The target is an acyl carrier protein from Pseudomonadota, a small protein that carries growing acyl chains during biosynthesis. Its site spans helices and loops, with a largely hydrophobic patch beside a cluster of acidic residues. The binder is a nanobody, numbered sequentially along its chain rather than by an antibody scheme. All structures and binding effects here are computed predictions, not measurements.

Target sequence: METLNSVKAILGTTLHLGDRIESLTPDSQLLGAIPELDSMAVVSLITSLEEHYGFAIDDDEISADTFATLGSLVDFVDRKLAS

Starting nanobody: EVQLVESGGGLVQAGGSLRLFCAASGFTFSRRNMAWLRQAPGKRREWVATISSRGSTNYADSVKDRFTISRDNAKNTVSLQMNSLKPEDTAIYFCARYVGIFDPRDVDNYAYWGQGTQVTVSS

The predicted pose of the binder on its target:
Amino acid sequence: METLNSVKAILGTTLHLGDRIESLTPDSQLLGAIPELDSMAVVSLITSLEEHYGFAIDDDEISADTFATLGSLVDFVDRKLAS
Amino acid sequence: EVQLVESGGGLVQAGGSLRLFCAASGFTFSRRNMAWLRQAPGKRREWVATISSRGSTNYADSVKDRFTISRDNAKNTVSLQMNSLKPEDTAIYFCARYVGIFDPRDVDNYAYWGQGTQVTVSS
């Protein structure tokens, strides 16, 4: 659950969601459902994840599925950390 | 600081060739997808070509088979070889970072822009 809480915090900060971040669960939809999650936000989010966790993300390893839900994003981060 | 600087533009006769260059700095170029776009006088900016971090390419129909996008990760450059140029290719050409999860035809799906380089094709 530390990954979920960390990713939620980064997402809320990057997208400036304020208290709205508190209602998000792993099933919550992101891409297409949160208008703040646009191209610039994705670039910022990738940078923030790299800085926070200390791994590198290649643009070719992400897709729309990566950002489909909060859960899918957390799963991506967990896979990067297990590597 | 992220910088993209385009060069290599100029005046060329129809049927001629020109090679554009984009120098990138301030980010991990080798891990990023890149693109060329262009804006003709009085028109909206349009996508020309993309190249993925692994080198996979895609082209707009209007330039397919005439233009070739390439990258040199050692020099942090993206190039656009333009052959068989037509007057309708006249435009300011921009280099940009492309986020591959969105439609490349939508100009709102690009991060970081250069200042552009002018290509003029005379008849």

In the starting design, CDR1 and CDR2 face the target's acidic residues E50, D58, D59 and D60. CDR3 also reaches target D59, and covers the patch around target L31, V42, V43, I62 and F67. Each candidate mutates the best design so far and is compared with it.

The V99M variant's predicted affinity for the target is maintained. In CDR3, V99 rests against target V42, and the longer methionine also reaches target V43, I46 and D59. The wider contact brings no evident benefit, so valine stays.

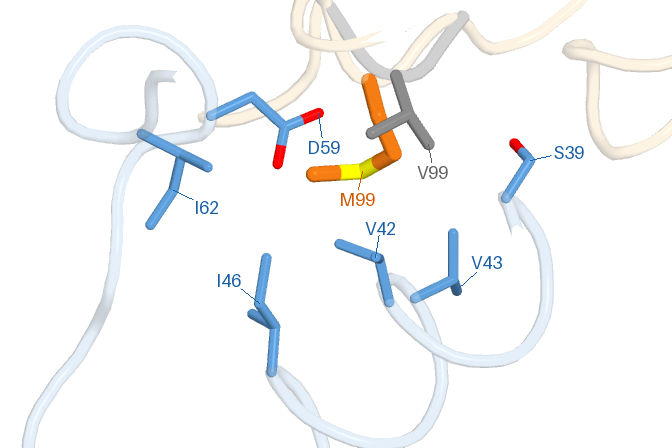
V99M near target V42, V43, I46 and D59, with the old side chain in gray, the new one in orange and target residues in blue. The close-ups each come from a single predicted structure, whose polar contacts are dashed; only those that persist from model to model count as bonds in the text.

R97K: a worse binder, by prediction. R97 in CDR3 forms a salt bridge with target D59 and lies against target V43, whereas the lysine cannot be placed reliably. Positive charge alone seems insufficient, and arginine's reach and flat guanidinium group probably matter.

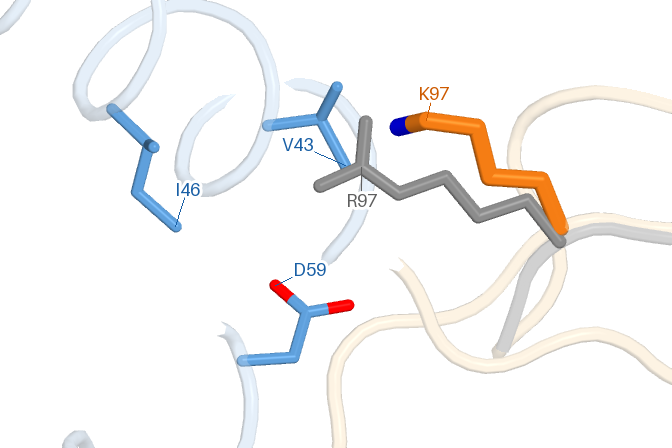
R97K beside target V43, I46 and D59.

Checked computationally, Y110F looks like a wash. This CDR3 residue only grazes target S39 with either ring, which suggests that the tyrosine hydroxyl adds little to the interface.

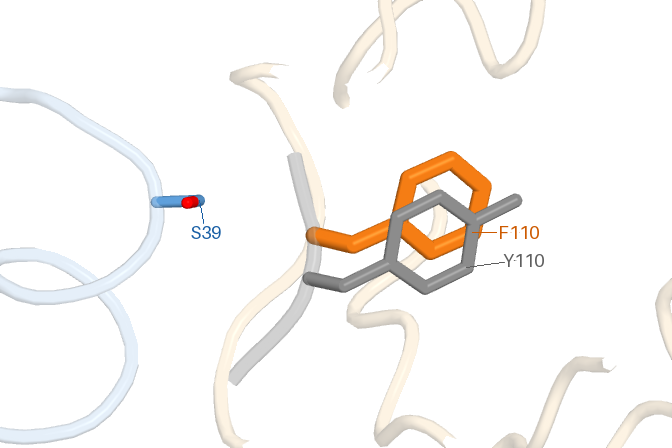
Y110F with target S39.

The S52R/I101M variant's modelled affinity holds steady. In CDR2, R52 turns a marginal contact with target D60 into a salt bridge, but binder S53 and R54 lose their hydrogen bonds to that aspartate. In CDR3, M101 meets target V42, I62, S63, A64 and F67, just as isoleucine does. The gain and losses may cancel, and neither mutation is kept.

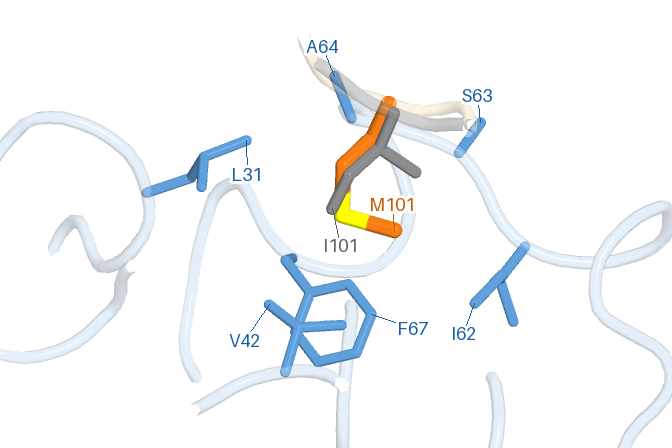
I101M among target V42, I62, S63, A64 and F67.

S52D/R54L: a weaker predicted binder. In CDR2, D52 gives up serine's faint contact with target D60, and L54 still touches that aspartate but loses the backbone hydrogen bond. Binder S53 loses its hydrogen bond to target D58, although binder R31 gains a salt bridge there. A new carboxylate beside an acidic surface is a plausible cause, but the mutations are not tested separately.

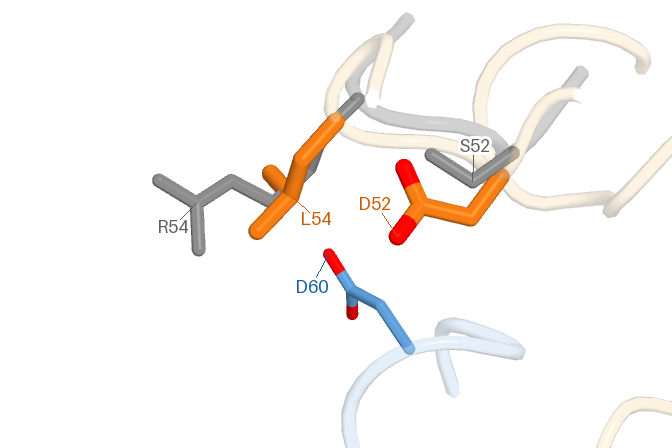
S52D/R54L next to target D60.

R31Y comes out even in the calculation. In CDR1, tyrosine lies against target A56 and D58 as arginine does, and keeps the main-chain hydrogen bond with the backbone of target D59. These contacts apparently do not need a positive side chain. The design retains R31.

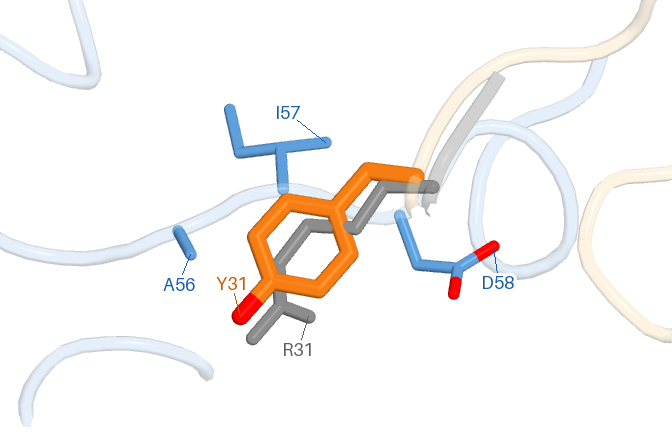
R31Y alongside target A56, I57 and D58.

The G100P variant's predicted affinity increases. G100 in CDR3 has no lasting contact with the target, while proline sits against target D59 and I62, and binder A111 gains contact with target S39. Proline adds a compact nonpolar surface and restricts the backbone, so it may hold the loop in a shape that suits the site. This candidate becomes the best design so far.

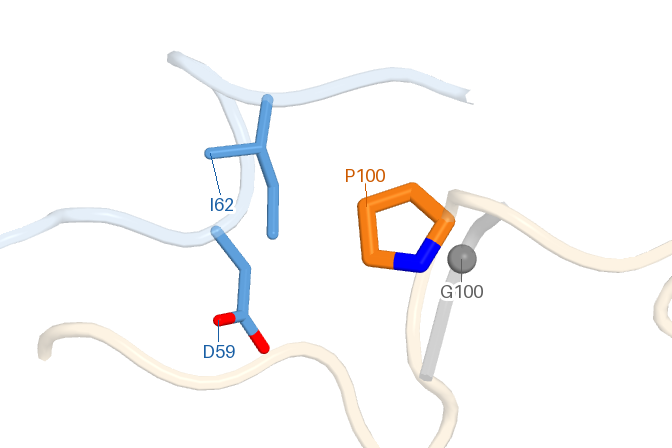
G100P with target D59 and I62.

V99F/P100G: a worse binder in the model. F99 presses against target V42, V43, D59 and I62, where valine now makes only light contact. The return to glycine removes proline's contacts with target D59 and I62, and CDR3's bonding around target S39 rearranges. Given the previous candidate, losing proline is the likely cost, and the larger ring does not make up for it.

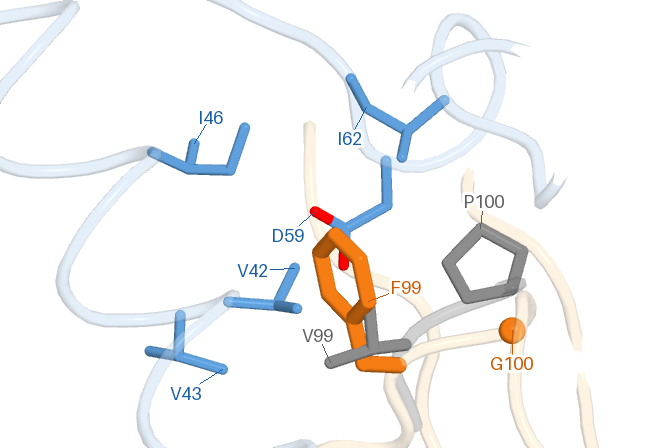
V99F/P100G near target V42, V43, I46, D59 and I62.

Checked computationally, A111V looks like an upgrade. Both residues at this CDR3 position touch target S39, M40 and V43. The partners are unchanged, but valine's extra methyl groups probably fit more snugly against this mostly nonpolar helical surface. A111V is carried forward with G100P.

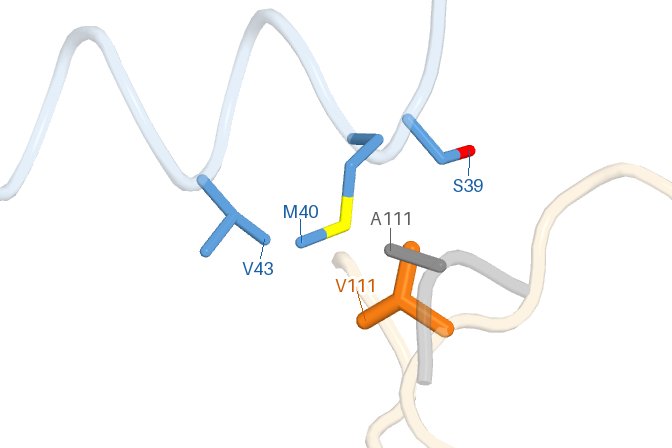
A111V against target S39, M40 and V43.

The R54G variant's computed affinity is about the same. Glycine gives up arginine's packing and salt bridge with target D60 but preserves the backbone hydrogen bond. The side chain at this CDR2 position therefore seems to contribute little overall. The mutation is not adopted.

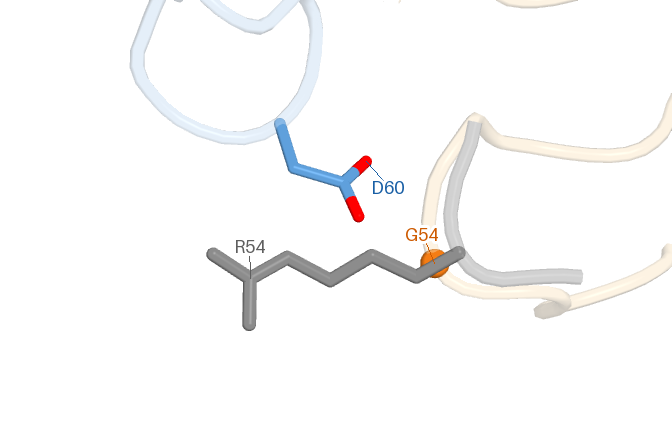
R54G beside target D60.

N33S/Y98L: a better predicted binder. In CDR1, S33 keeps the backbone hydrogen bond to target D59 while shedding asparagine's packing there. In CDR3, residue 98 only brushes that aspartate before and after. Binder R97 loses contact with target V43, and binder Y112 with target M40 and V43. These contacts do not explain the gain, and neither mutation can be credited alone. Both join the best design so far.

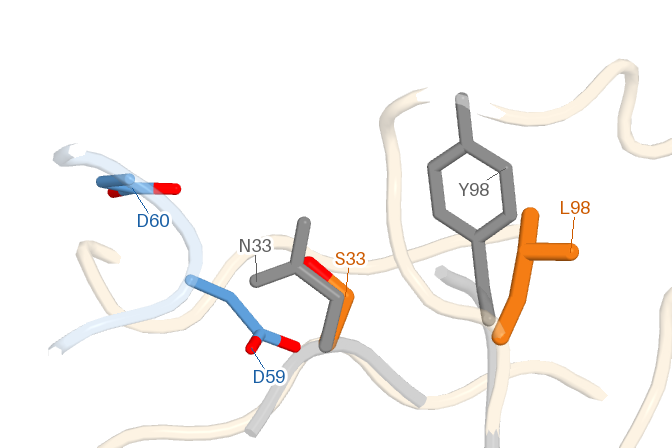
N33S/Y98L near target D59 and D60.

In the model, P100I looks like a large downgrade. Isoleucine keeps proline's contact with target D59 and adds target I62, while binder V99 gains contact with target S39 and V42. Binder N109 trades its backbone hydrogen bond to target S39 for a side-chain one. Since added packing does not help, proline's value probably lies in how it shapes the loop.

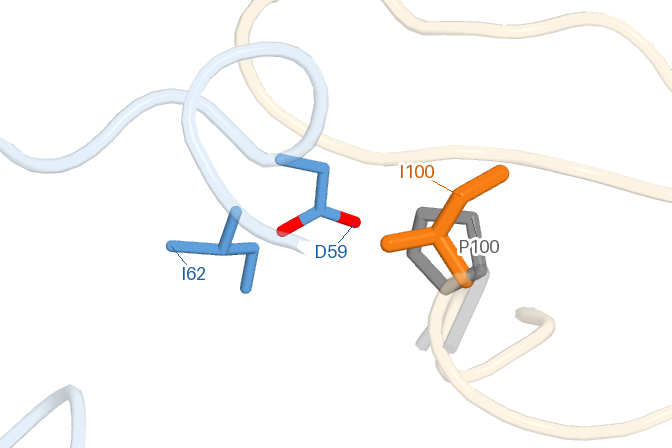
P100I with target D59 and I62.

The R54N/Y110S variant's predicted affinity falls sharply. N54 keeps arginine's contacts with target D60 and adds a hydrogen bond. S110 loses tyrosine's light touch on target S39, and binder R97 loses its salt bridge with target D59 while regaining contact with target V43. Because R54G and Y110F are tolerated in earlier designs, one reading is that a ring at 110 supports CDR3, but this pair does not isolate it.

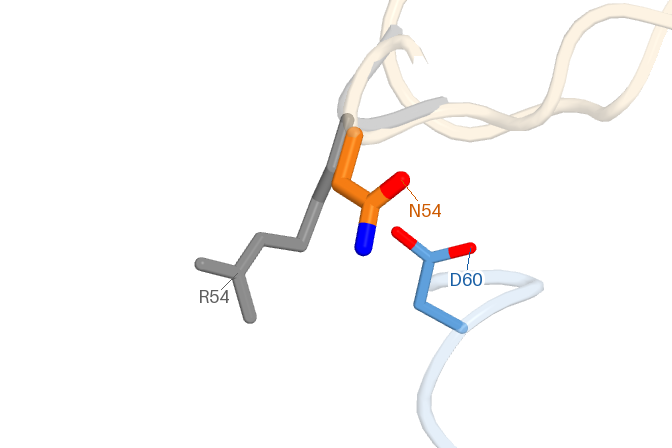
R54N next to target D60.

R54I/P100Y: a far worse binder, as computed. I54 preserves the packing and backbone hydrogen bond with target D60. Y100 merely skims target D59 and D60, in place of proline's firmer contact with the former, and binder I101 loses contact with target V42. Disturbed CDR3 geometry would fit the other replacements of proline, though R54I may contribute.

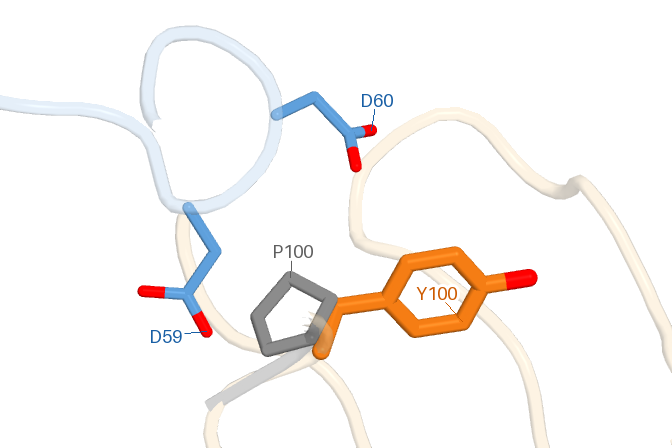
P100Y near target D59 and D60.

Checked computationally, V111P looks like a wash. Proline covers target S39, M40 and V43 just as valine does. Both are compact, nonpolar and larger than alanine, which may be all this position needs. Valine remains.

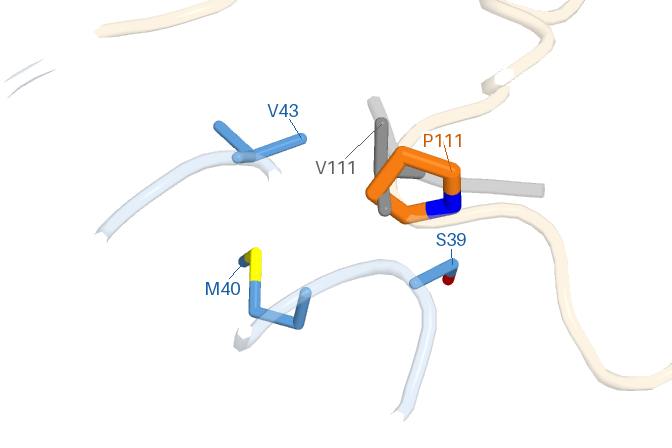
V111P against target S39, M40 and V43.

With R31Y, now made in the updated design, predicted affinity is again maintained. Tyrosine preserves the contacts with target A56 and D58 and the backbone hydrogen bond with target D59. Neighbouring binder R32 loses its packing against that aspartate at no evident cost. The mutation is not kept.

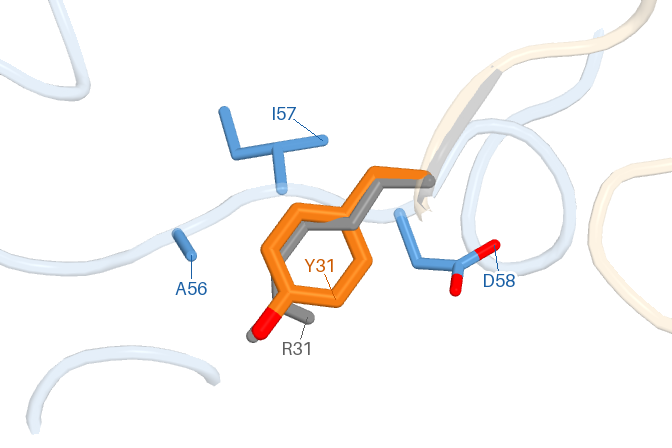
R31Y with target A56, I57 and D58.

D108F: no real change in predicted binding. Aspartate and phenylalanine alike make only glancing contact with target S39. This CDR3 position probably lies too near the edge of the interface for either the charge or the ring to matter, and D108 stays.

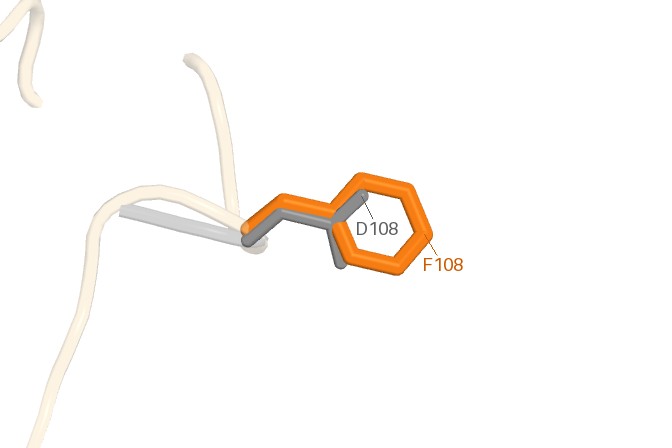
D108F, with no target residue near enough to be drawn.

In the calculation, R31Y/R32N looks like a downgrade. Y31 retains arginine's contacts, but N32 only grazes target D59. Gone are R32's salt bridges with target E50 and D59 and its hydrogen bond to the backbone of target I57, although binder Y112 regains contact with target V43. Since R31Y alone is neutral in this same design, the loss points to R32N. Asparagine is uncharged and probably too short to span these acids.

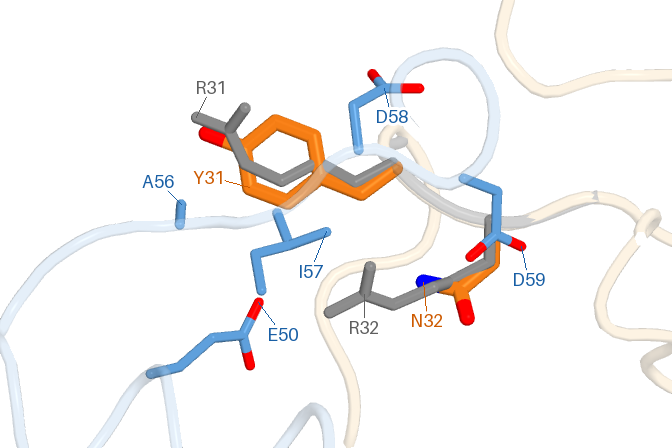
R31Y/R32N near target E50, A56, I57, D58 and D59.

The F102Q variant's modelled affinity drops steeply. In CDR3, F102 lies against target L31, D38, S39 and V42, whereas glutamine scarcely reaches target L31 and S39. Binder N109 also loses its backbone hydrogen bond to target S39, and new packing by binder R97 and V99 does not compensate. A flexible polar amide is probably a poor substitute for a broad nonpolar ring on this surface.

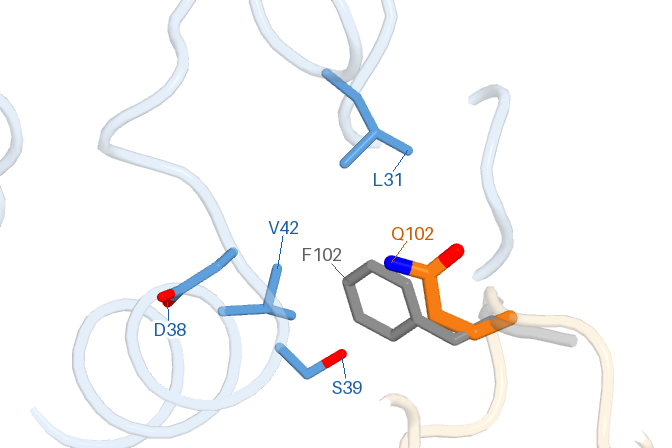
F102Q among target L31, D38, S39 and V42.

The best design overall carries N33S/Y98L/G100P/A111V. It is predicted to bind far better than the starting nanobody, and its interface is modelled with confidence.

Final nanobody: EVQLVESGGGLVQAGGSLRLFCAASGFTFSRRSMAWLRQAPGKRREWVATISSRGSTNYADSVKDRFTISRDNAKNTVSLQMNSLKPEDTAIYFCARLVPIFDPRDVDNYVYWGQGTQVTVSS

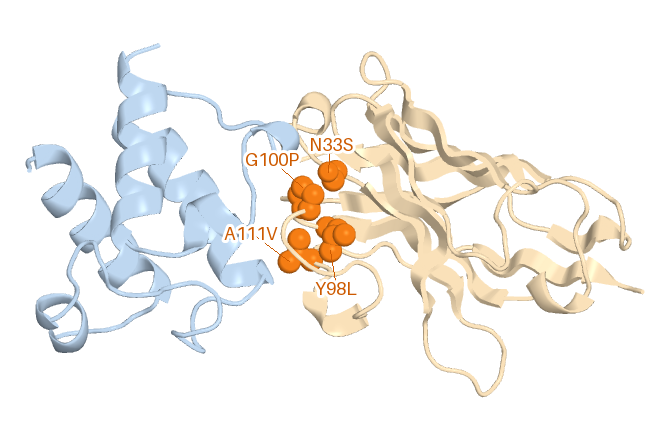
The whole final complex, with the target in pale blue, the binder in pale orange and the side chains of N33S/Y98L/G100P/A111V as orange spheres.

The predictions favor a binder that meets the acidic cluster with well-placed arginines and hydrogen bonds. Binder R32 pairs with target E50 and D59, and binder R97 with target D59. Binder positions 31, 33 and 54 bond through their backbones and allow some choice of side chain, while binder S53 bonds to target D58 and D60. On the hydrophobic patch, they favor a nonpolar CDR3, with proline at 100, isoleucine or perhaps methionine at 101, phenylalanine at 102, and valine or proline at 111. Binder S33 and L98 are favored as a pair.

The same predictions argue against replacing binder R32, R97 or P100, or making position 102 polar. An acid at binder position 52 and loss of the ring at 110 are also suspect, though each appears only alongside another mutation. Extra bulk at binder position 99 adds contact with no predicted gain in binding.